Q: The target is oligoribonuclease, with this sequence: MRESTVSMAEAEAQTLEFIKLWVPERSSPICGNSICQDRRFLYRHMPTLENYFHYRNLDVSTLKELAARWSPELKFKKGSTHLALDDIRESIAELRFYREHFIKA

The starting minibinder is: SAEFALRAMEAAMLLLQINAKIYALLQGGGESEKEEAEEMEELISELLKEVEKELKKAKKAKDKDEKEIKALKIMIKILKTLKKLVRAKKQ

Folding the sequences together gives this model.
Amino acid sequence: MRESTVSMAEAEAQTLEFIKLWVPERSSPICGNSICQDRRFLYRHMPTLENYFHYRNLDVSTLKELAARWSPELKFKKGSTHLALDDIRESIAELRFYREHFIKA
Amino acid sequence: SAEFALRAMEAAMLLLQINAKIYALLQGGGESEKEEAEEMEELISELLKEVEKELKKAKKAKDKDEKEIKALKIMIKILKTLKKLVRAKKQ
């Protein structure tokens, strides 16, 4: 318990240190894919980090929904794995895919 | 710098999701938890390798971006911390 609690607190503090390089307090949404669960975890278990962000979200699943409606020929190809941990890699790849092919950036 | 800003956003998304999934792993039970911990450690190790490579590139760049170098060093610290947490779960 003590080691785990200190390590999670370290992870929160270090992640916040990283975010502060780019974003002033309460000025950027939380980014993710289907963020509901992630924001709930942060609110409960990393509240300092959660409170640092603006209440709005930048959700990759919203881009997916828009692409399906406005550019239905555009398909992101998911990997063949069914393991939960690969979702993180796929979410980042999906965001990059929409940046490259759907969003004018 | 739009490209660099997007990379920072992707890194933040990655770190937030990793934090959330590791916390869920530490709270969960069951037989699949060992497999998930092993896969998470592999993911963290792969990311750590990528970030360390990017740090070497950033340090050798002619026009060094001190903000990028600092960010990469912090990301390495975070990934090492998360790796310890996952390895403790595997014991």
């Amino acid at each position: 318990m003590r080691e785990s609690t200190v390590s999670m607190a370290e992870a929160e503090a270090q992640t916040l240190e990283f975010i502060k390089l780019w974003v002033p307090e309460r000025s950027s949404p939380i980014c993710g894919n289907s963020i509901c669960q992630d924001r709930r975890f942060l609110y409960r278990h990393m509240p300092t980090l959660e409170n640092y962000f603006h209440y709005r979200n930048l959700d990759v699943s919203t881009l997916k929904e828009l692409a399906a409606r406005w550019s239905p020929e555009l398909k992101f190809k998911k990997g063949s794995t069914h393991l939960a941990l690969d979702d993180i890699r796929e979410s980042i790849a999906e965001l990059r895919f929409y940046r490259e092919h759907f969003i004018k950036a | 710098s739009a490209e660099f800003a997007l990379r920072a956003m992707e890194a933040a998304m990655l770190l937030l999701q990793i934090n959330a999934k590791i916390y869920a792993l530490l709270q969960g039970g069951g037989e699949s938890e060992k497999e998930e911990a092993e896969e998470m450690e592999e993911l963290i190790s792969e990311l750590l390798k990528e970030v360390e490579k990017e740090l070497k590139k950033a340090k050798k760049a002619k026009d060094k971006d001190e903000k990028e170098i600092k960010a990469l060093k912090i990301m390495i610290k975070i990934l090492k911390t998360l790796k310890k947490l996952v390895r403790a779960k595997k014991q």

A: Every structure and binding outcome here is a prediction from modeled target–binder complexes, not a measurement.

Q: Does Met13Phe, in the binder's first helix, make it stickier to the target?

A: No, it is predicted to be about equally sticky. Neither version can be placed reliably on the target, so there are no contacts to interpret. The starting design remains the parent, the best design so far, from which each candidate is made.

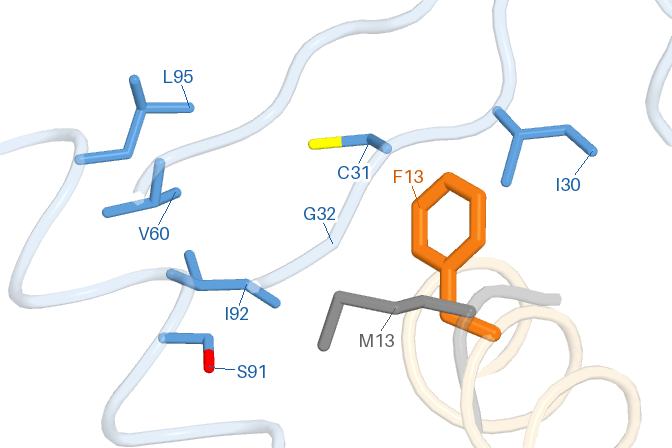
Met13Phe near target Cys31, Ile92 and Leu95, with the old side chain gray, the new one orange and target residues blue. Throughout, dashed lines are the polar contacts of just the one model drawn; some don't hold up in repeat predictions, and the text doesn't count them.

Q: How should a candidate with Glu3His in helix 1 and Leu85Thr in helix 3 rank against the parent?

A: Below it in predicted binding, so both mutations are dropped. One removes a negative charge and the other shrinks a hydrophobic side chain, but without a dependable binding arrangement the cause is unclear.

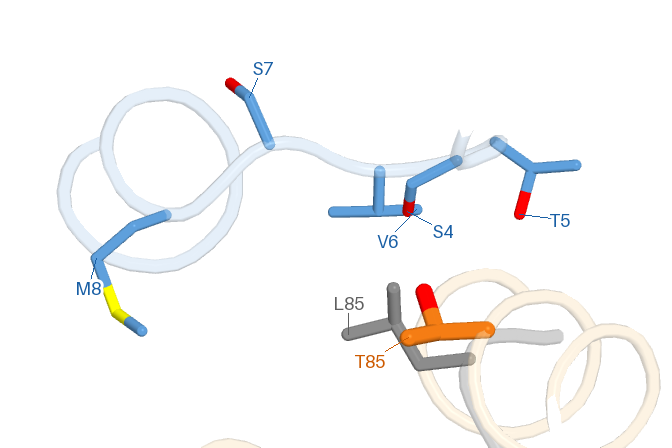
Binder Leu85Thr beside target Ser4, Ser7 and Met8.

Q: Is Ile74Lys, in helix 3, expected to increase affinity?

A: No, a decrease is expected, and the parent stays. A branched hydrophobic side chain becomes long and positively charged, but the binder's placement is still too uncertain to explain the loss.

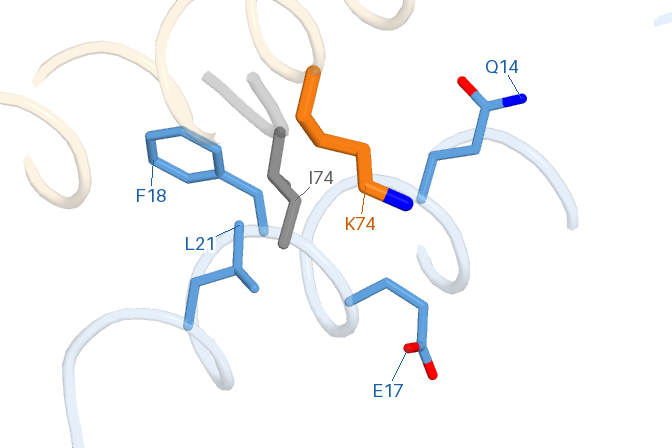
Ile74Lys with target Gln14, Glu17, Phe18 and Leu21.

Q: Does Leu43Phe, in helix 2, make the binder stickier?

A: Yes, it is predicted to be stickier, and this becomes the parent. The complex now has a defined arrangement, with Phe43 resting against target Leu85 and Arg89. The broad ring plausibly suits a surface formed by leucine and the hydrocarbon stem of arginine.

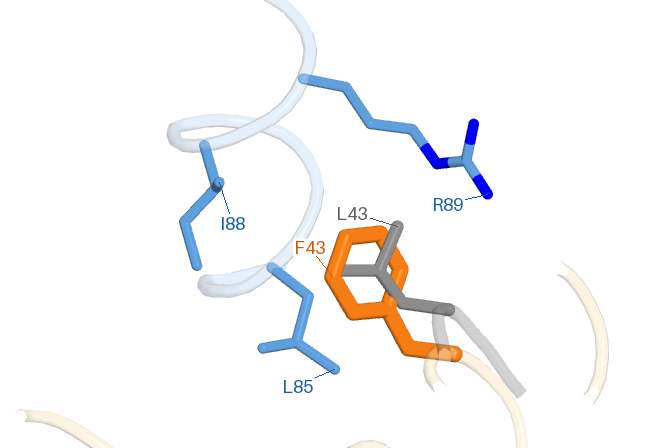
Leu43Phe beside target Leu85, Ile88 and Arg89.

Q: Where does Leu47Glu in helix 2, together with Ile74Thr in helix 3, rank?

A: Above the parent in predicted binding, and both carry forward. Leu47 has no consistent target partner, whereas Glu47 forms a salt bridge with target Arg89. The smaller Thr74 keeps isoleucine's contacts with target Glu17 and Phe18 but loses Leu21, and binder Ala24 now meets target Phe41. The charge pairing is an appealing explanation, though neither mutation is isolated.

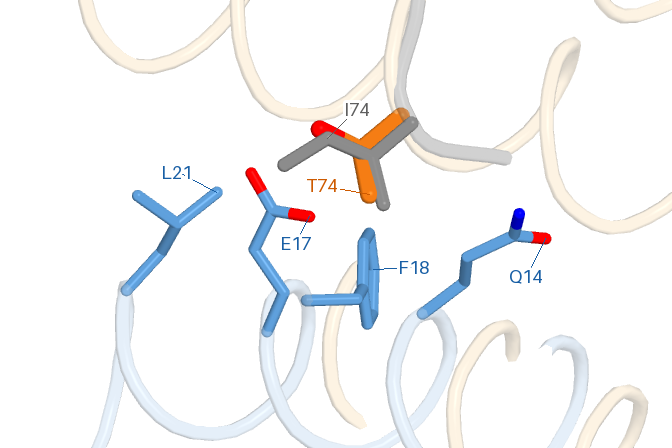
Ile74Thr among target Gln14, Glu17, Phe18 and Leu21.

Q: Should Lys21Met, in helix 1, raise affinity?

A: No, affinity is expected to fall, so Lys21 stays. Lysine lies along target Leu85 and Ile88, while methionine keeps only Leu85. Elsewhere, the binder gains contacts with target Met8 and Gln14 and loses others with Phe41 and Ala11. This site may prefer a long side chain with a positive tip.

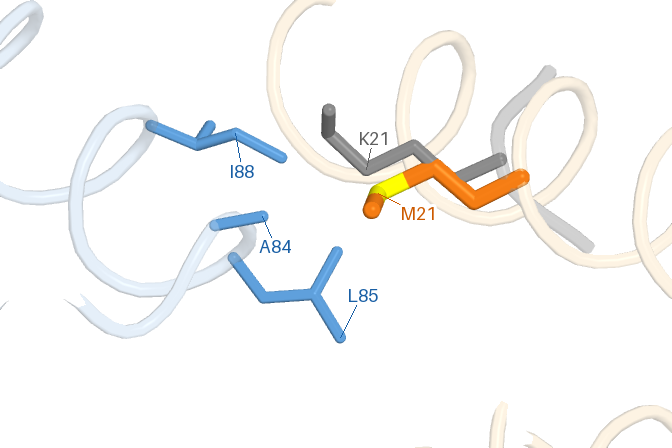
Lys21Met next to target Ala84, Leu85 and Ile88.

Q: Do Ala20Ile in helix 1 and Ala71Leu in helix 3 make the binder stickier?

A: Yes, the prediction is stickier, and both join the parent. Ala20 reaches only target Phe41, while Ile20 also reaches Asp38 and Leu42. Leu71 meets target Phe18 and Trp22 as alanine does, but with more hydrocarbon to offer. Binder Glu3 also gains a salt bridge to target Arg99. Either larger side chain could be filling space that alanine leaves empty.

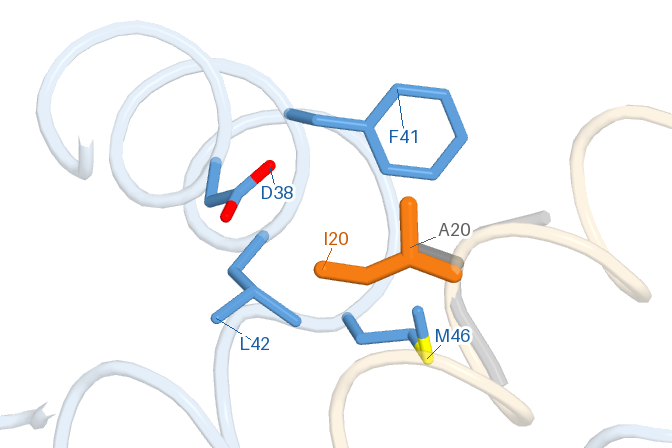
Ala20Ile with target Asp38, Phe41, Leu42 and Met46.

Q: How does Leu16Met in helix 1, paired with Leu71Lys, rank against the parent?

A: Below it in modeled binding, so both leucines stay. Met16 keeps target Phe53 but trades Leu49 for Ile30 and Leu42. Lys71 still lies against target Phe18 and Trp22, while binder Lys70 loses its contact with that tryptophan. A charge on this aromatic patch may be costly to strip of water, though Met16 could also contribute.

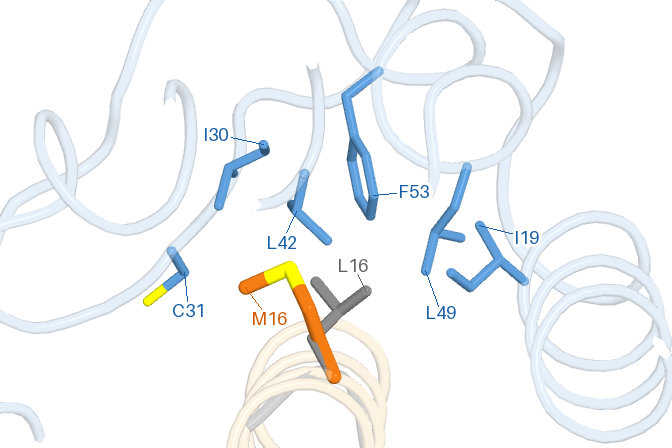
Leu16Met among target Ile30, Leu42, Leu49 and Phe53.

Q: Is Ala12Gln, in helix 1, expected to increase affinity?

A: Yes, an increase is expected, and Gln12 is kept. Alanine only grazes target Phe18. Glutamine hydrogen-bonds to the backbone of target Pro29 and Cys31 and sits against Cys31 and Phe53. Its amide probably helps by satisfying backbone groups beyond alanine's reach, although nearby packing shifts too.

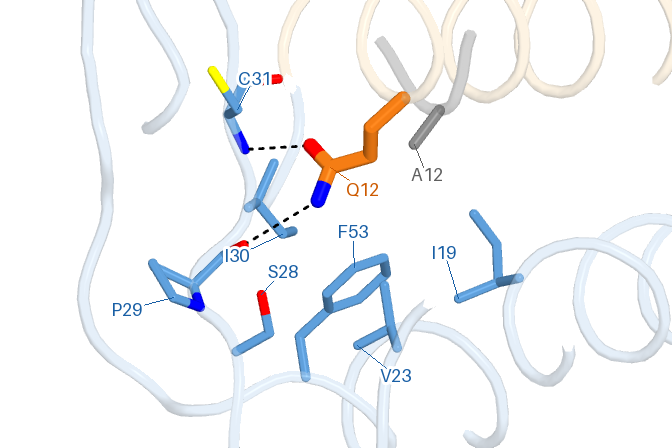
Ala12Gln beside target Pro29, Ile30, Cys31 and Phe53.

Q: Does Ala24Glu, farther along that helix, make the binder stickier?

A: No, it is computed to be about equally sticky, and the parent is unchanged. Ala24 has no persistent contact in this parent. Glu24 touches target Phe41, and binder Tyr23 gains a hydrogen bond to target His45, but these additions bring no evident benefit.

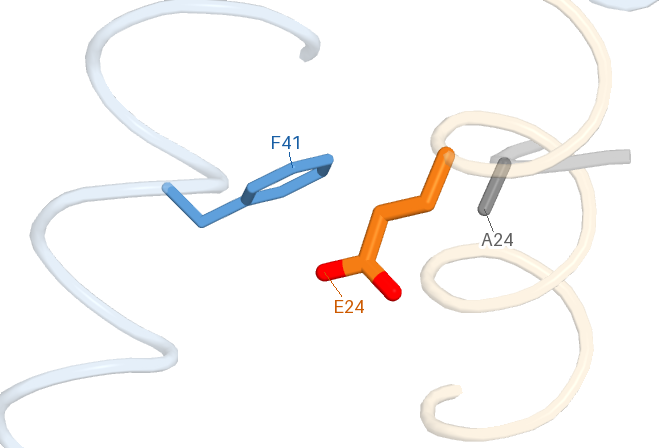
Ala24Glu next to target Phe41.

Q: Where does a candidate with Glu3Tyr and Gln17His, both in helix 1, rank?

A: Far below the parent in predicted binding, and it is discarded. Glu3 lightly brushes target Arg96 and Arg99, whereas Tyr3 finds no lasting partner. His17 stays against target Ile88 but loses glutamine's hydrogen bond to target Asp38. Losing that bond, the negative charge near the arginines, or both could explain the drop.

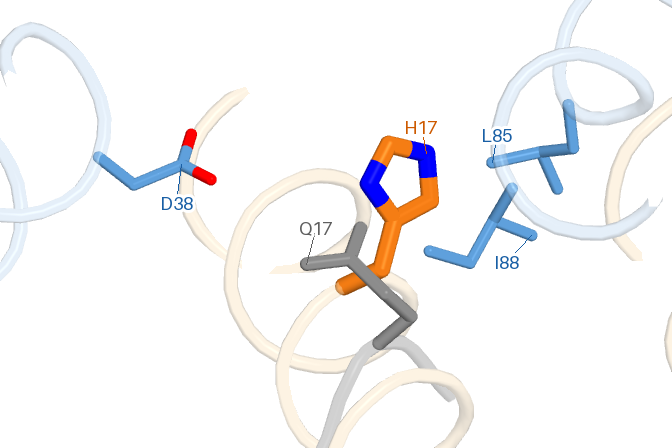
Gln17His with target Asp38, Leu85 and Ile88.

Q: Are Lys21Arg and, in helix 3, Met75Arg expected to raise affinity?

A: Yes, a large increase is expected, and both carry forward. Arg21 keeps lysine's contacts with target Leu85 and Ile88, adding a salt bridge to Asp87 and a hydrogen bond to the Ala84 backbone. Arg75 lies against target Phe18, where Met75 has no regular contact. Arginine's flat, charged tip can both donate several hydrogen bonds and rest on aromatic rings, so either mutation may contribute.

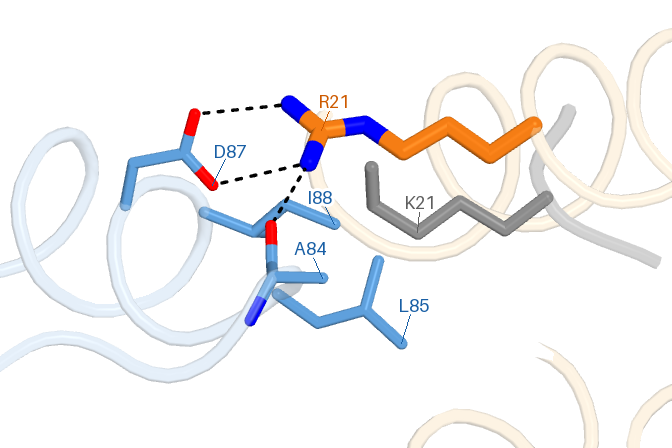
Lys21Arg beside target Ala84, Leu85, Asp87 and Ile88.

Q: Do Leu14Met and Ile18Leu, in helix 1, make the binder stickier?

A: Yes, it is modeled as stickier, and this is the new parent. Met14 meets target Ile88 and Ile92 just as leucine does, and position 18 only skims Ile88 either way. Binder Leu6 gains target Leu95, while binder Met9 loses target Leu58. These contacts do not clearly explain the gain.

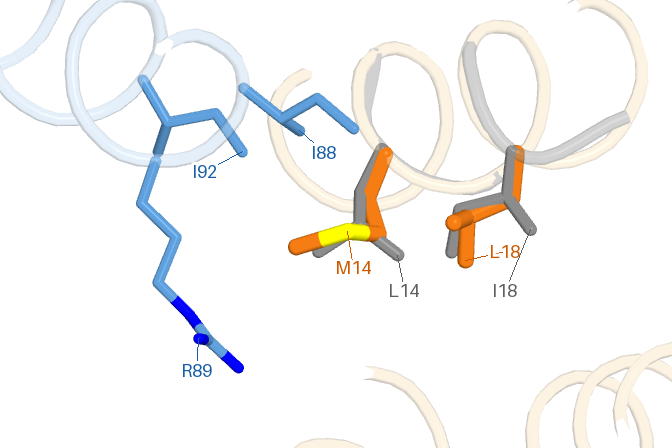
Leu14Met and Ile18Leu near target Ile88, Arg89 and Ile92.

Q: How should Tyr23Leu in helix 1, with Met40Trp in helix 2, be ranked?

A: Below the parent in predicted binding, so neither is kept. Leu23 retains contact with target Met8, Phe41, His45 and Met46 but cannot make tyrosine's hydrogen bond to His45. Trp40 adds target Ile88 to methionine's contact with Leu85, while binder Arg21 loses both Ile88 and its bond to the target's Ala84 backbone. The missing hydroxyl or crowding by tryptophan may be responsible.

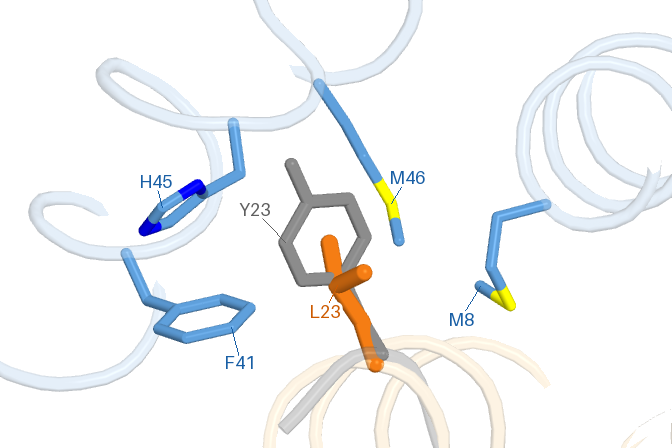
Tyr23Leu among target Met8, Phe41, His45 and Met46.

Q: Is Leu71His expected to increase affinity?

A: No, a decrease is expected, and Leu71 stays. In this parent, leucine spans target Phe18, Leu21 and Trp22. Histidine loses Leu21, and binder Met9 and Gln12 lose touch with target Trp22. A polar ring seems a poorer match for this hydrophobic patch.

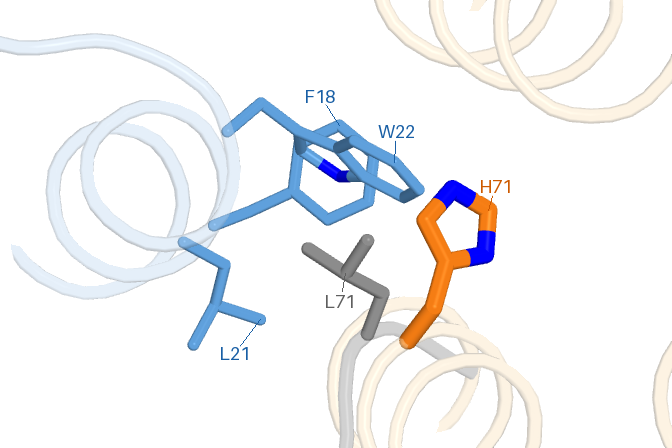
Leu71His beside target Phe18, Leu21 and Trp22.

Q: Do Met14Tyr and Arg21Tyr make the binder stickier?

A: No, it is predicted to be far less sticky, and the parent stands. Tyr14 retains methionine's contacts with target Ile88 and Ile92. Tyr21 leans on target Ala84 and Leu85 but gives up the Asp87 salt bridge, the Ala84 backbone bond and the Ile88 contact. Those losses are a likely cause, though added bulk at position 14 may also hurt.

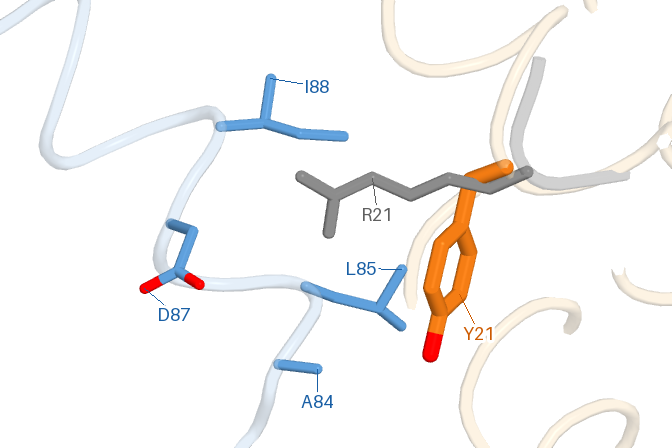
Arg21Tyr with target Ala84, Leu85, Asp87 and Ile88.

Q: Where does Met14Leu combined with Leu16Ile rank?

A: Level with the parent in computed binding, so the parent is retained. Leu14 meets target Ile88 and Ile92 as methionine does. Ile16 keeps target Leu49 and Phe53 while exchanging Ile30 for Leu42. Both sites appear to tolerate these similar hydrophobic side chains, unless opposing effects cancel.

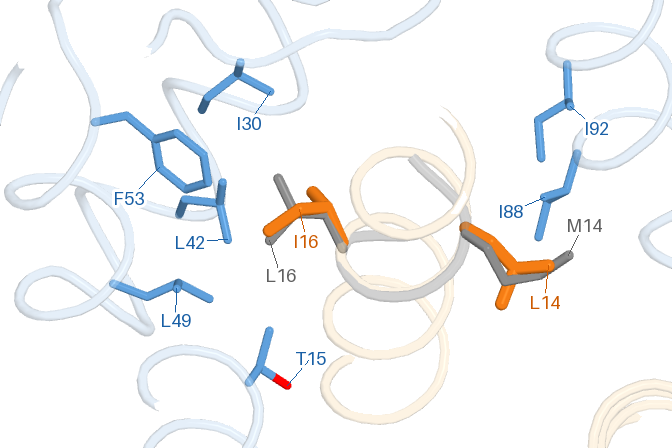
Leu16Ile and Met14Leu with target Ile30, Leu42, Leu49, Phe53, Ile88 and Ile92.

Q: Should Arg7His in helix 1, together with Leu71Tyr, raise affinity?

A: No, lower affinity is expected, and both are dropped. His7 only brushes target Arg96, easing the close approach of like charges seen with Arg7, but binder Glu3 loses its salt bridge to Arg96 and binder Leu6 loses target Leu95 and Arg96. Tyr71 keeps target Phe18 and Trp22 but misses Leu21. These losses may outweigh any relief from repulsion.

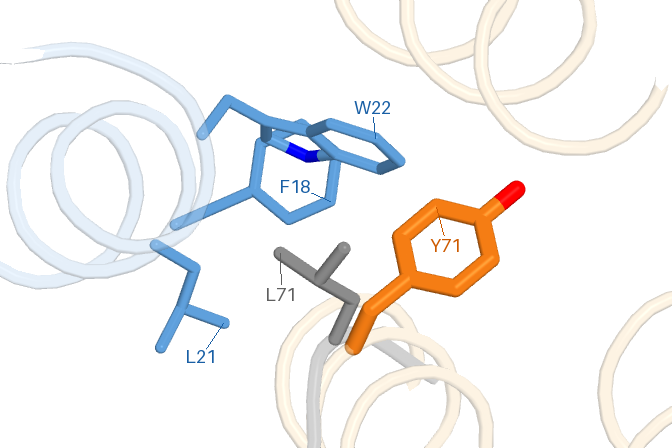
Leu71Tyr near target Phe18, Leu21 and Trp22.

Q: Does Leu71Val make the binder stickier?

A: No, the prediction is less sticky, so Leu71 remains. The shorter valine touches target Phe18 and Trp22 but not Leu21. Binder Met9 and Gln12 again lose target Trp22, and a new hydrogen bond from binder Lys67 to the target's Leu21 backbone apparently does not compensate. Leucine's reach and shape seem to matter as well as its hydrophobicity.

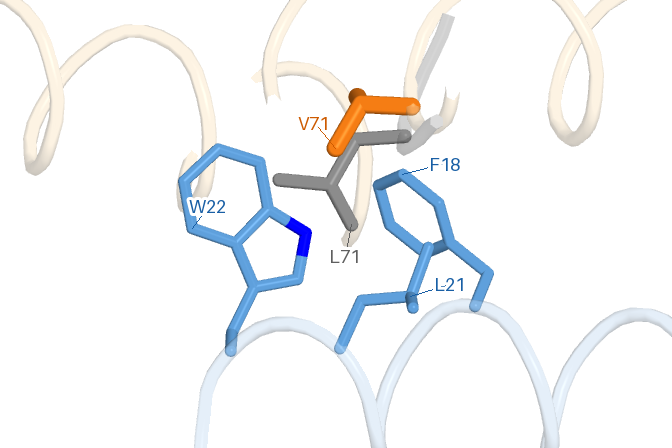
Leu71Val with target Phe18, Leu21 and Trp22.

Q: Which design is best overall?

A: The one carrying Ala12Gln, Leu14Met, Ile18Leu, Ala20Ile, Lys21Arg, Leu43Phe, Leu47Glu, Ala71Leu, Ile74Thr and Met75Arg. It is predicted to bind far better than the start, with a confidently modeled interface. Its sequence is: SAEFALRAMEAQMMLLQLNIRIYALLQGGGESEKEEAEEMEEFISEELKEVEKELKKAKKAKDKDEKEIKLLKTRIKILKTLKKLVRAKKQ

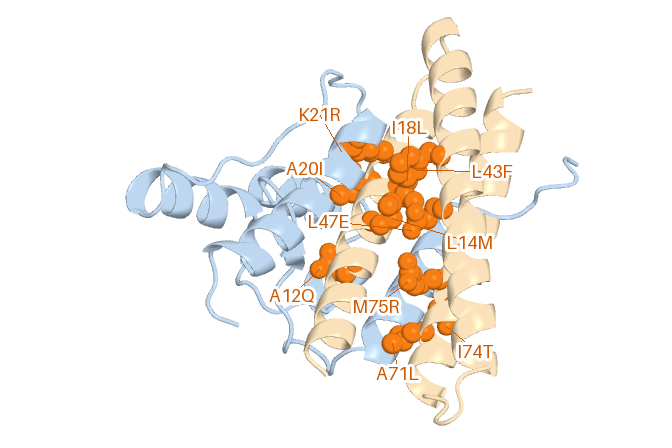
The final complex, with the target pale blue, the binder pale orange and side chains that differ from the start as orange spheres.

Q: What does this target want from a binder?

A: The predictions favor a first helix that combines hydrophobic packing with well-placed polar groups. Medium-sized hydrophobic side chains suit binder position 14 against target Ile88 and Ile92, position 16 against Leu49 and Phe53, and position 20 against Phe41 and Leu42. Around them, binder Gln12 bonds to the target's Cys31 backbone, Gln17 to target Asp38, Arg21 to target Asp87 and Ala84, and Tyr23 to target His45.

On helix 2, they favor an aromatic ring at 43 and an acid at 47, both meeting target Arg89. On helix 3, they favor Leu71 across target Phe18, Leu21 and Trp22, with binder Thr74 and Arg75 alongside. Phe43, Gln12 and Leu71 have the clearest support, because single mutations isolate them.

They disfavor a shorter, polar or charged replacement for Leu71, an uncharged residue at 21, and candidates that sacrifice the hydrogen bonds of Gln17 or Tyr23, though some of that evidence comes from paired mutations.